# Fitting a nanobody to a helical face of MIRO3

How does a protein grip a surface where small hydrophobic side chains lie among charged ones? Covering the hydrophobic groups is favourable, but it also strips water from their polar neighbours, which then need new partners. This is the problem posed by a largely helical, acid-rich site on Arabidopsis thaliana Mitochondrial Rho GTPase 3 (MIRO3).

Target sequence: RKVVQCFVFGPKNAGKSALLNQFIGRSYDDDSNNNNGSTDEHYAVNMVKEPGVISDTDKTLVLKEVRIKDDGFMLSKEALAACDVAIFIYDSSDEYSWNRAVDMLAEVATIAKDSGYVFPCLMVAAKTDLDPFPVAIQESTRVTQDIGIDAPIPISSKLGDVSNLFRKILTAAEN

Starting nanobody (VHH) sequence: QLQLVESGGGLVQAGGSLRLSCTASEQTYMMGWFRQGPGKEREFVAKISVHGGATYYADSVKGRFTISRDNAKNTLYLQMNSLKSEDTAVYYCARSISLHYTNPSDYDSWGKGTRVTVSS

Modelled complex:
Amino acid sequence: RKVVQCFVFGPKNAGKSALLNQFIGRSYDDDSNNNNGSTDEHYAVNMVKEPGVISDTDKTLVLKEVRIKDDGFMLSKEALAACDVAIFIYDSSDEYSWNRAVDMLAEVATIAKDSGYVFPCLMVAAKTDLDPFPVAIQESTRVTQDIGIDAPIPISSKLGDVSNLFRKILTAAEN
Amino acid sequence: QLQLVESGGGLVQAGGSLRLSCTASEQTYMMGWFRQGPGKEREFVAKISVHGGATYYADSVKGRFTISRDNAKNTLYLQMNSLKSEDTAVYYCARSISLHYTNPSDYDSWGKGTRVTVSS
């Protein structure tokens, strides 16, 4: 059985904590176990079943939330050695959220390359139940295509959409 | 075709300042400044992320140079303060669509350069 470490990046209020709570079955309102700025890391661990796999055991997925303080990332480049997959969550209704997530992606990818680490990076469009910001789909499709990553994975309040993300994370890690 | 045009180079006394500009014909993504001094290889000066949230500098210019961008104008800037004779070079702006934008080989489009001469 393989443990997959997934680092979760994204600007404040993009939905990082809500995703971790959904992963462990907690409601959004129950994520008070971490406070603002005094706990640098928040994580969730669960088993994920792979569909269509007859004899395989479940895989363990760890989602590790990277919190942003006013002065930048809370994560050293040495900590990136543990990363198997990085995801970058943004609020699809907020262009600032998208802009910040793209800059985070470039920042993390540069630090990883300069440190000799290689891991896949995925963009995640959160809050797809809201109206997207103008040109959101055109812009995100063009940027991700141009920089050589997959188009953003949408997530919403539906449980099935979130389970699809976890399976895509596991698939990316196997490459 | 992406076109990059540098401007703002010239002759300046040591200790002086210059501001370089680079105007792009279209959206540019990750951007950098490089320079090539007489008889030297092209070297990294500074780089900036897509929306300016991350900036990086060569040790030789850190604290003296500032990279910035105005994406509404498709323009990249390099503010150069406290100039030294060692800063004499042709300065190039460059664009990368690769997430790996540290080395010159990571950049797919280059300007023709603008000359900066620092007299002692």

All structures and outcomes here come from computation, and none from a laboratory measurement. Numbering is sequential along each chain and follows no antibody scheme. Each mutant is compared with its parent, the best design so far, and every substitution is in the binder.

## K47H

Is K47H harmful or helpful to the complex?

Result: Harmful, by prediction. Binder Lys47 only grazes target Thr110, yet with the shorter, mostly neutral histidine the nanobody cannot be placed reliably. So slight a contact does not explain the decline. The parent stays.

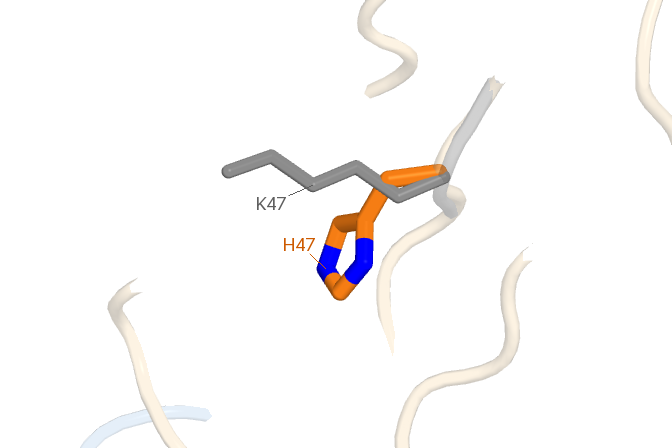
K47H with the parent overlaid on the mutant's pose, the old side chain gray and the new one orange; target residues, blue in other close-ups, are too distant to draw. Throughout, dashed lines are the polar contacts of just the one model drawn; a bond that most other predictions lack is treated as absent in the text.

## K47R

If K47R is adopted, is it worth keeping?

Result: Yes, predicted binding improves greatly. Where lysine merely brushes target Thr110, Arg47 forms a salt bridge with target Glu107, plausibly because its broad guanidinium group reaches a carboxylate more easily.

Other contacts shift too. Binder His100 now rests against target Thr110 and hydrogen-bonds to Asp114, and binder Tyr101 meets target Ala106, while binder Asp106 loses its salt bridge to target Lys113. This mutant becomes the parent.

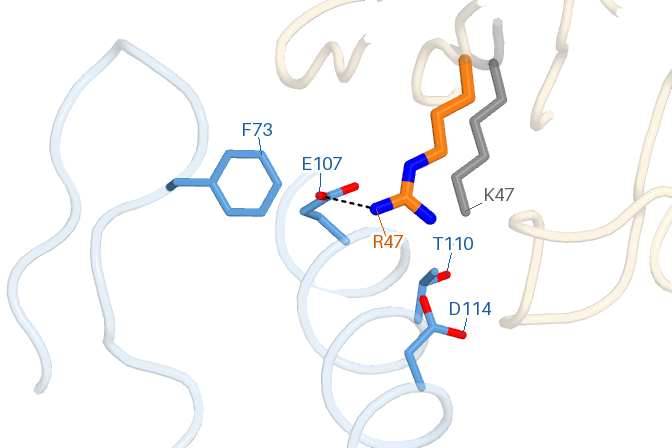
K47R with target Phe73, Glu107, Thr110 and Asp114.

## H51K/G53H

Would ordering H51K/G53H give us a better binder?

Result: No, a far worse one is predicted. Binder His51 hydrogen-bonds to target Asn99 and lies against both Asn99 and Val102. Lys51 gives these up and touches only target Asp103. Binder His53 adds contacts with Asn99 and Asp103 beyond glycine's backbone bond, but the nanobody now sits differently. New contacts need not compensate for a changed pose, and neither substitution can be blamed alone. Both are dropped.

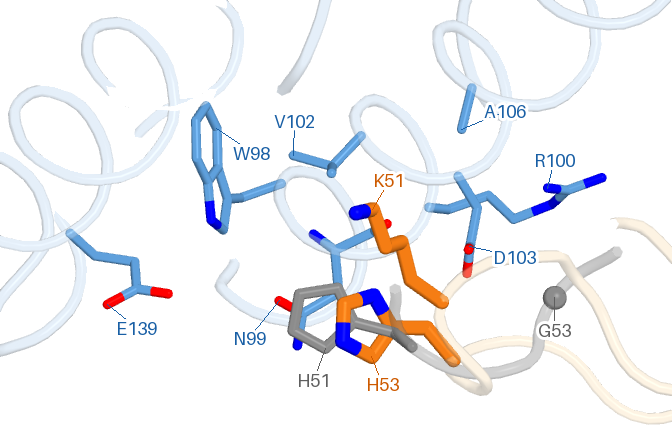
H51K/G53H with target residues including Asn99, Val102 and Asp103.

## H51F

What verdict does H51F deserve?

Result: Unfavourable; computed binding falls sharply. Phenylalanine keeps a flat ring but lacks the nitrogens that let histidine hydrogen-bond to target Asn99, and no dependable pose emerges. The position seems to need polarity as well as shape, so His51 stays.

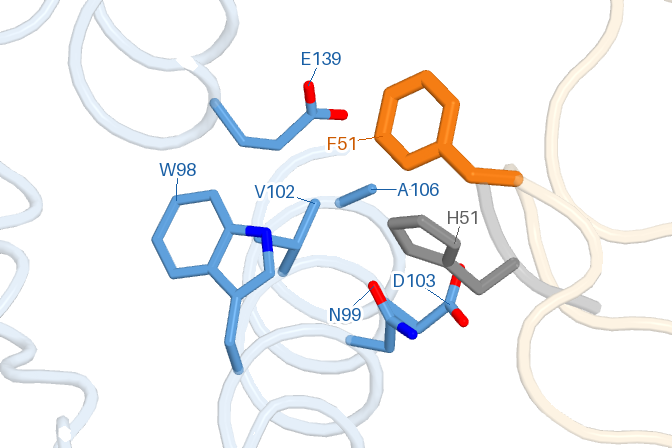
H51F with target residues including Trp98, Asn99, Val102 and Asp103.

## L99V

With L99V, does the binder hold the target more firmly?

Result: No, it is expected to hold much less firmly. Binder Leu99 covers a hydrophobic patch formed by target Leu105, Ala106 and Ala109. With valine, the binding geometry becomes uncertain. Valine is also hydrophobic, but being shorter and branched next to the backbone, it probably cannot fill the same space. We keep leucine.

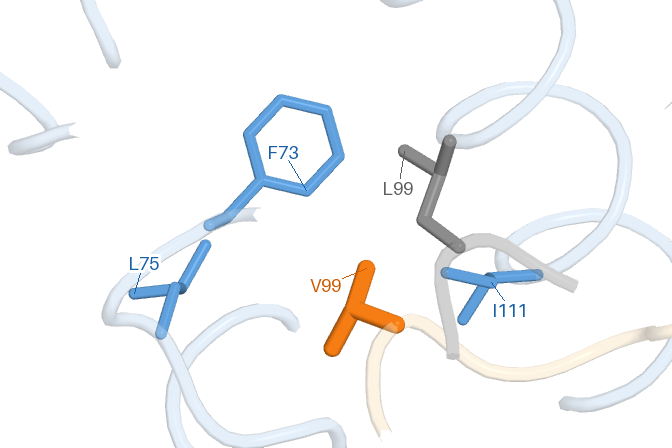
L99V with the parent overlaid on the mutant's pose, beside target Phe73, Leu75 and Ile111.

## S49N

Does S49N reduce binding?

Result: Yes, it greatly reduces modelled binding. Binder Ser49 sits against target Asp103 and hydrogen-bonds to it, as does the neighbouring binder backbone. Asparagine can also donate hydrogen bonds, yet this mutant has no convincing pose. Its larger amide may crowd the snug arrangement around the aspartate. Ser49 remains.

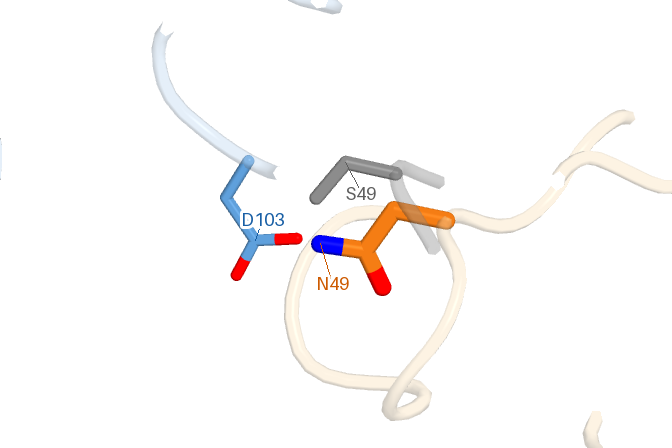
S49N with target Asp103.

## A54S/I97M

Does A54S/I97M help or harm the complex?

Result: It is predicted to help. Binder Ala54 already leans on target Glu107, and serine preserves that contact while adding a hydrogen bond for little extra bulk. Binder Ile97 scarcely reaches target Asp146 and Ile147, whereas the longer, flexible Met97 settles against Asp146. Either substitution could supply the gain, and both enter the new parent.

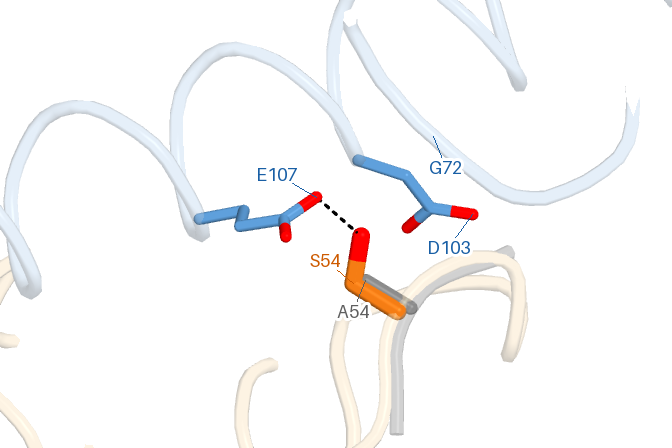
A54S with target Gly72, Asp103 and Glu107.

## G52N/S54A

Would G52N/S54A be worth keeping?

Result: No, computed binding declines steeply, and no trustworthy pose remains. In the parent, binder Gly52 bonds through its backbone to target Asp103, and asparagine may strain or crowd this turn. Ala54 also lacks the hydroxyl that bonds to target Glu107. The two effects are not separated, and the parent stands.

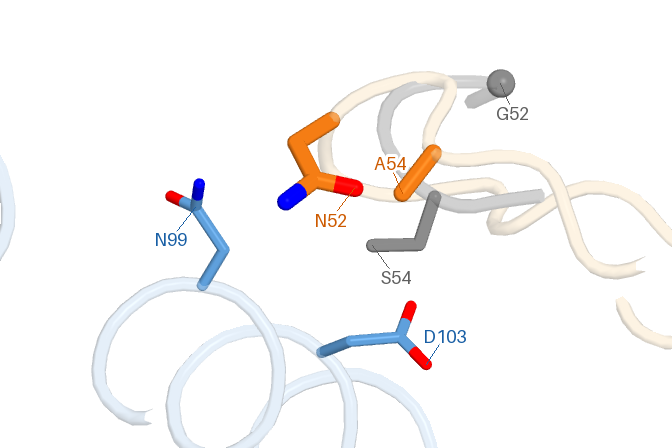
G52N/S54A with the parent overlaid on the mutant's pose, beside target Asn99 and Asp103.

## M30I/S54A

Does M30I/S54A give us a better binder than we have now?

Result: No, the prediction is a much worse binder, with its placement unresolved. Binder Met30 lies against target Ala106, a fit that branched isoleucine may spoil, and Ala54 again cannot offer a hydroxyl to target Glu107. Earlier parents tolerate Ala54, which casts suspicion on M30I without isolating it. Neither is kept.

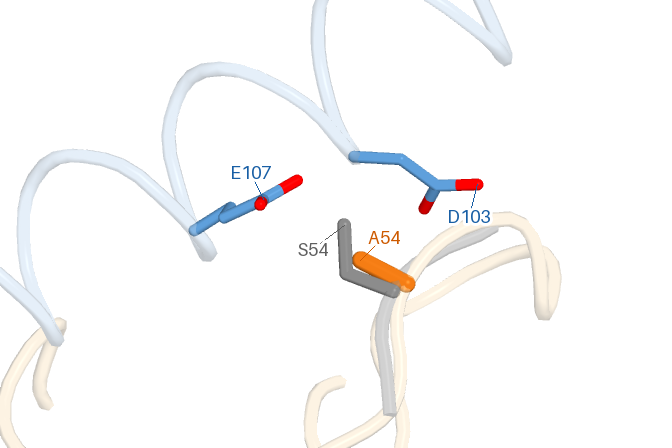
S54A with target Asp103 and Glu107.

## Q27R/T102S

How should we judge Q27R/T102S?

Result: Favourable; predicted binding goes up. Binder Gln27 hydrogen-bonds to target Arg142. Arg27 trades that bond for a salt bridge with target Glu139, although it brings a positive charge near Arg142. Binder Ser102 keeps threonine's hydrogen bonds to target Thr110 and Asp114 but loses its packing against Asp114. The salt bridge is a tempting explanation, but neither substitution is tested alone. Both pass into the new parent.

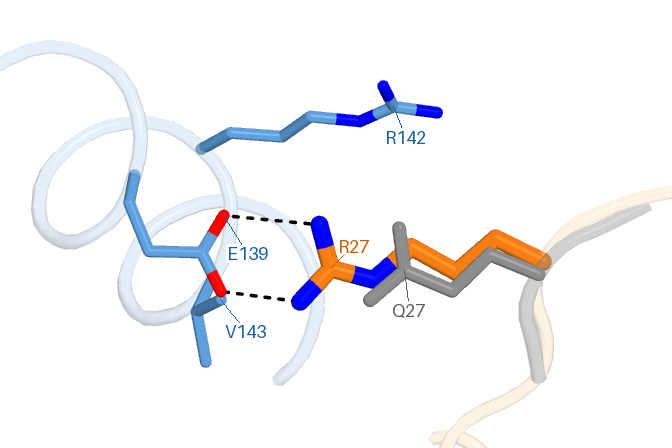
Q27R with target Glu139, Arg142 and Val143.

## S102E

Does the binder grip more firmly with S102E?

Result: No, the modelled grip is far weaker. Glutamate replaces the hydroxyl that bonds to target Thr110 and Asp114 with a longer, negatively charged group, and the complex has no well-defined arrangement. Repulsion from Asp114 and crowding are both plausible causes. Ser102 stays.

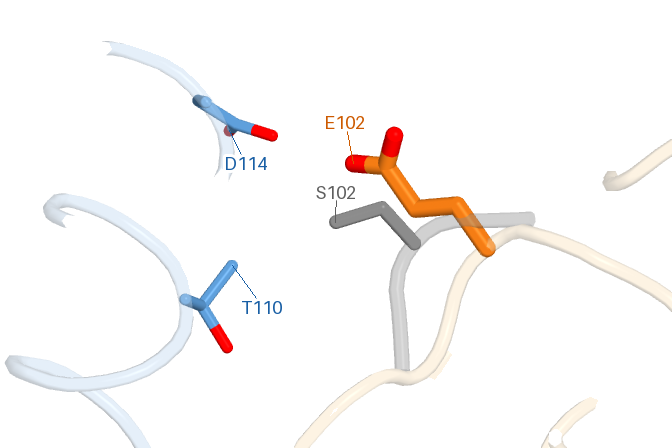
S102E with target Thr110 and Asp114.

## S49A/S102T

Is binding reduced by S49A/S102T?

Result: Yes, predicted binding drops a long way, leaving the pose in doubt. Ala49 lacks the hydroxyl that bonds to target Asp103. Thr102 restores a residue that bonds to target Thr110 and Asp114 in an earlier parent, so S49A is the likelier cause, though the pair cannot prove it. Both serines remain.

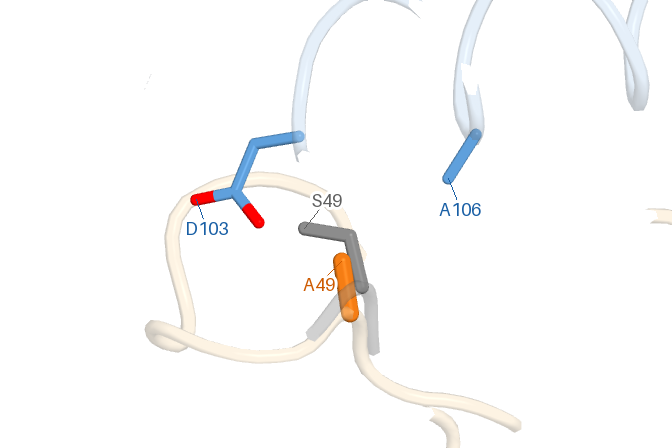
S49A with target Asp103 and Ala106.

## M97Y

Is M97Y helpful or harmful?

Result: Neither; it is predicted to be roughly neutral. Binder Tyr97 rests against target Asp146 just as methionine does, suggesting that this contact accepts quite different shapes. The parent keeps Met97.

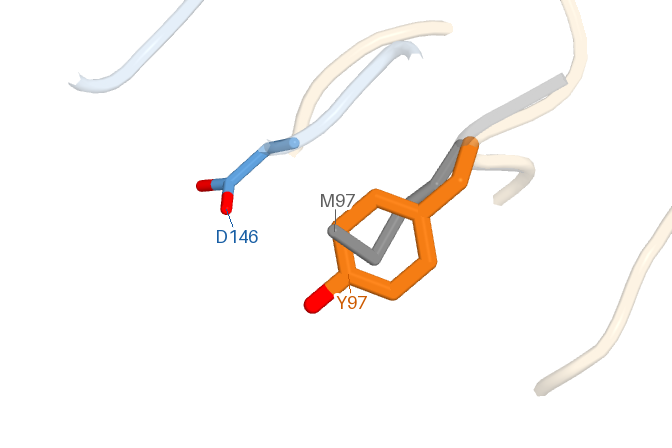
M97Y with target Asp146.

## R27Y/S49R

If we make R27Y/S49R, is it worth keeping?

Result: No, expected binding declines severely, and the nanobody finds no reliable placement. Tyr27 lacks the charge for a salt bridge with target Glu139. Arg49 complements target Asp103 in charge, but is probably too bulky for the space serine occupies. Either substitution or both may be responsible, and neither is kept.

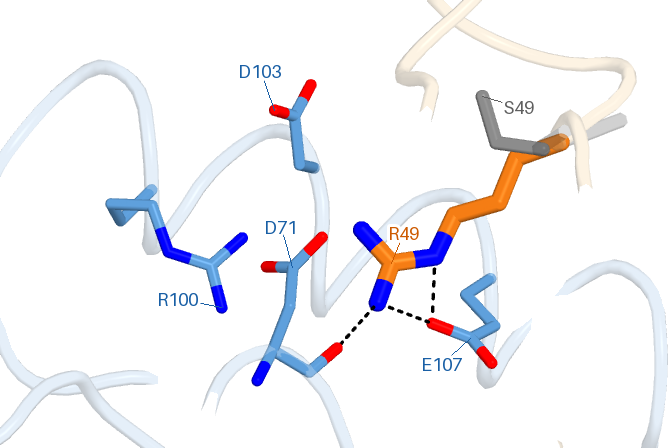
S49R with the parent overlaid on the mutant's pose, beside target Asp71, Arg100, Asp103 and Glu107.

## Q27R/K47R/A54S/I97M/T102S

The best design of the series carries these five substitutions. It ranks far above the start in predicted binding, and its interface is modelled with confidence.

Final sequence: QLQLVESGGGLVQAGGSLRLSCTASERTYMMGWFRQGPGKEREFVARISVHGGSTYYADSVKGRFTISRDNAKNTLYLQMNSLKSEDTAVYYCARSMSLHYSNPSDYDSWGKGTRVTVSS

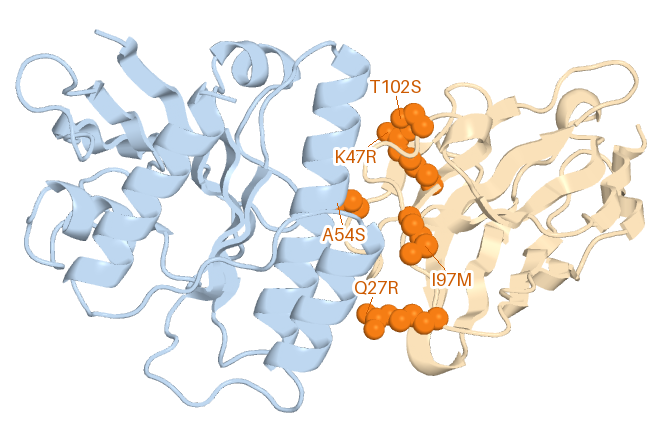
The final complex, with the target pale blue, the binder pale orange and side chains that differ from the start as orange spheres.

What, then, does this target want from a binder? The predictions favour small hydrogen-bonding residues beside its carboxylates: binder Ser49 and the backbone of residues 50 to 53 at target Asp103, binder Ser54 at target Glu107, and binder Ser102 at target Asp114 and Thr110. They also favour arginine where it can reach an acid. Binder Arg47 is the clearest single gain, although its partner shifts from target Glu107 to Asp114 in the final model. Binder Arg27 pairs with target Glu139.

For packing, the predictions favour binder Leu99 on the target's hydrophobic patch, with binder Met30 and Tyr101 also meeting target Ala106. Binder His51 and His100 offer polar rings to target Asn99 and Asp114 respectively. Binder Tyr29 and either methionine or tyrosine at position 97 cover target Asp146.

They disfavour histidine at binder position 47, phenylalanine at 51, shortening Leu99 to valine and placing an acid at 102. Above all, they favour leaving binder residues 49 to 53 intact: every mutant that alters this stretch, alone or alongside another substitution, is predicted to bind far worse.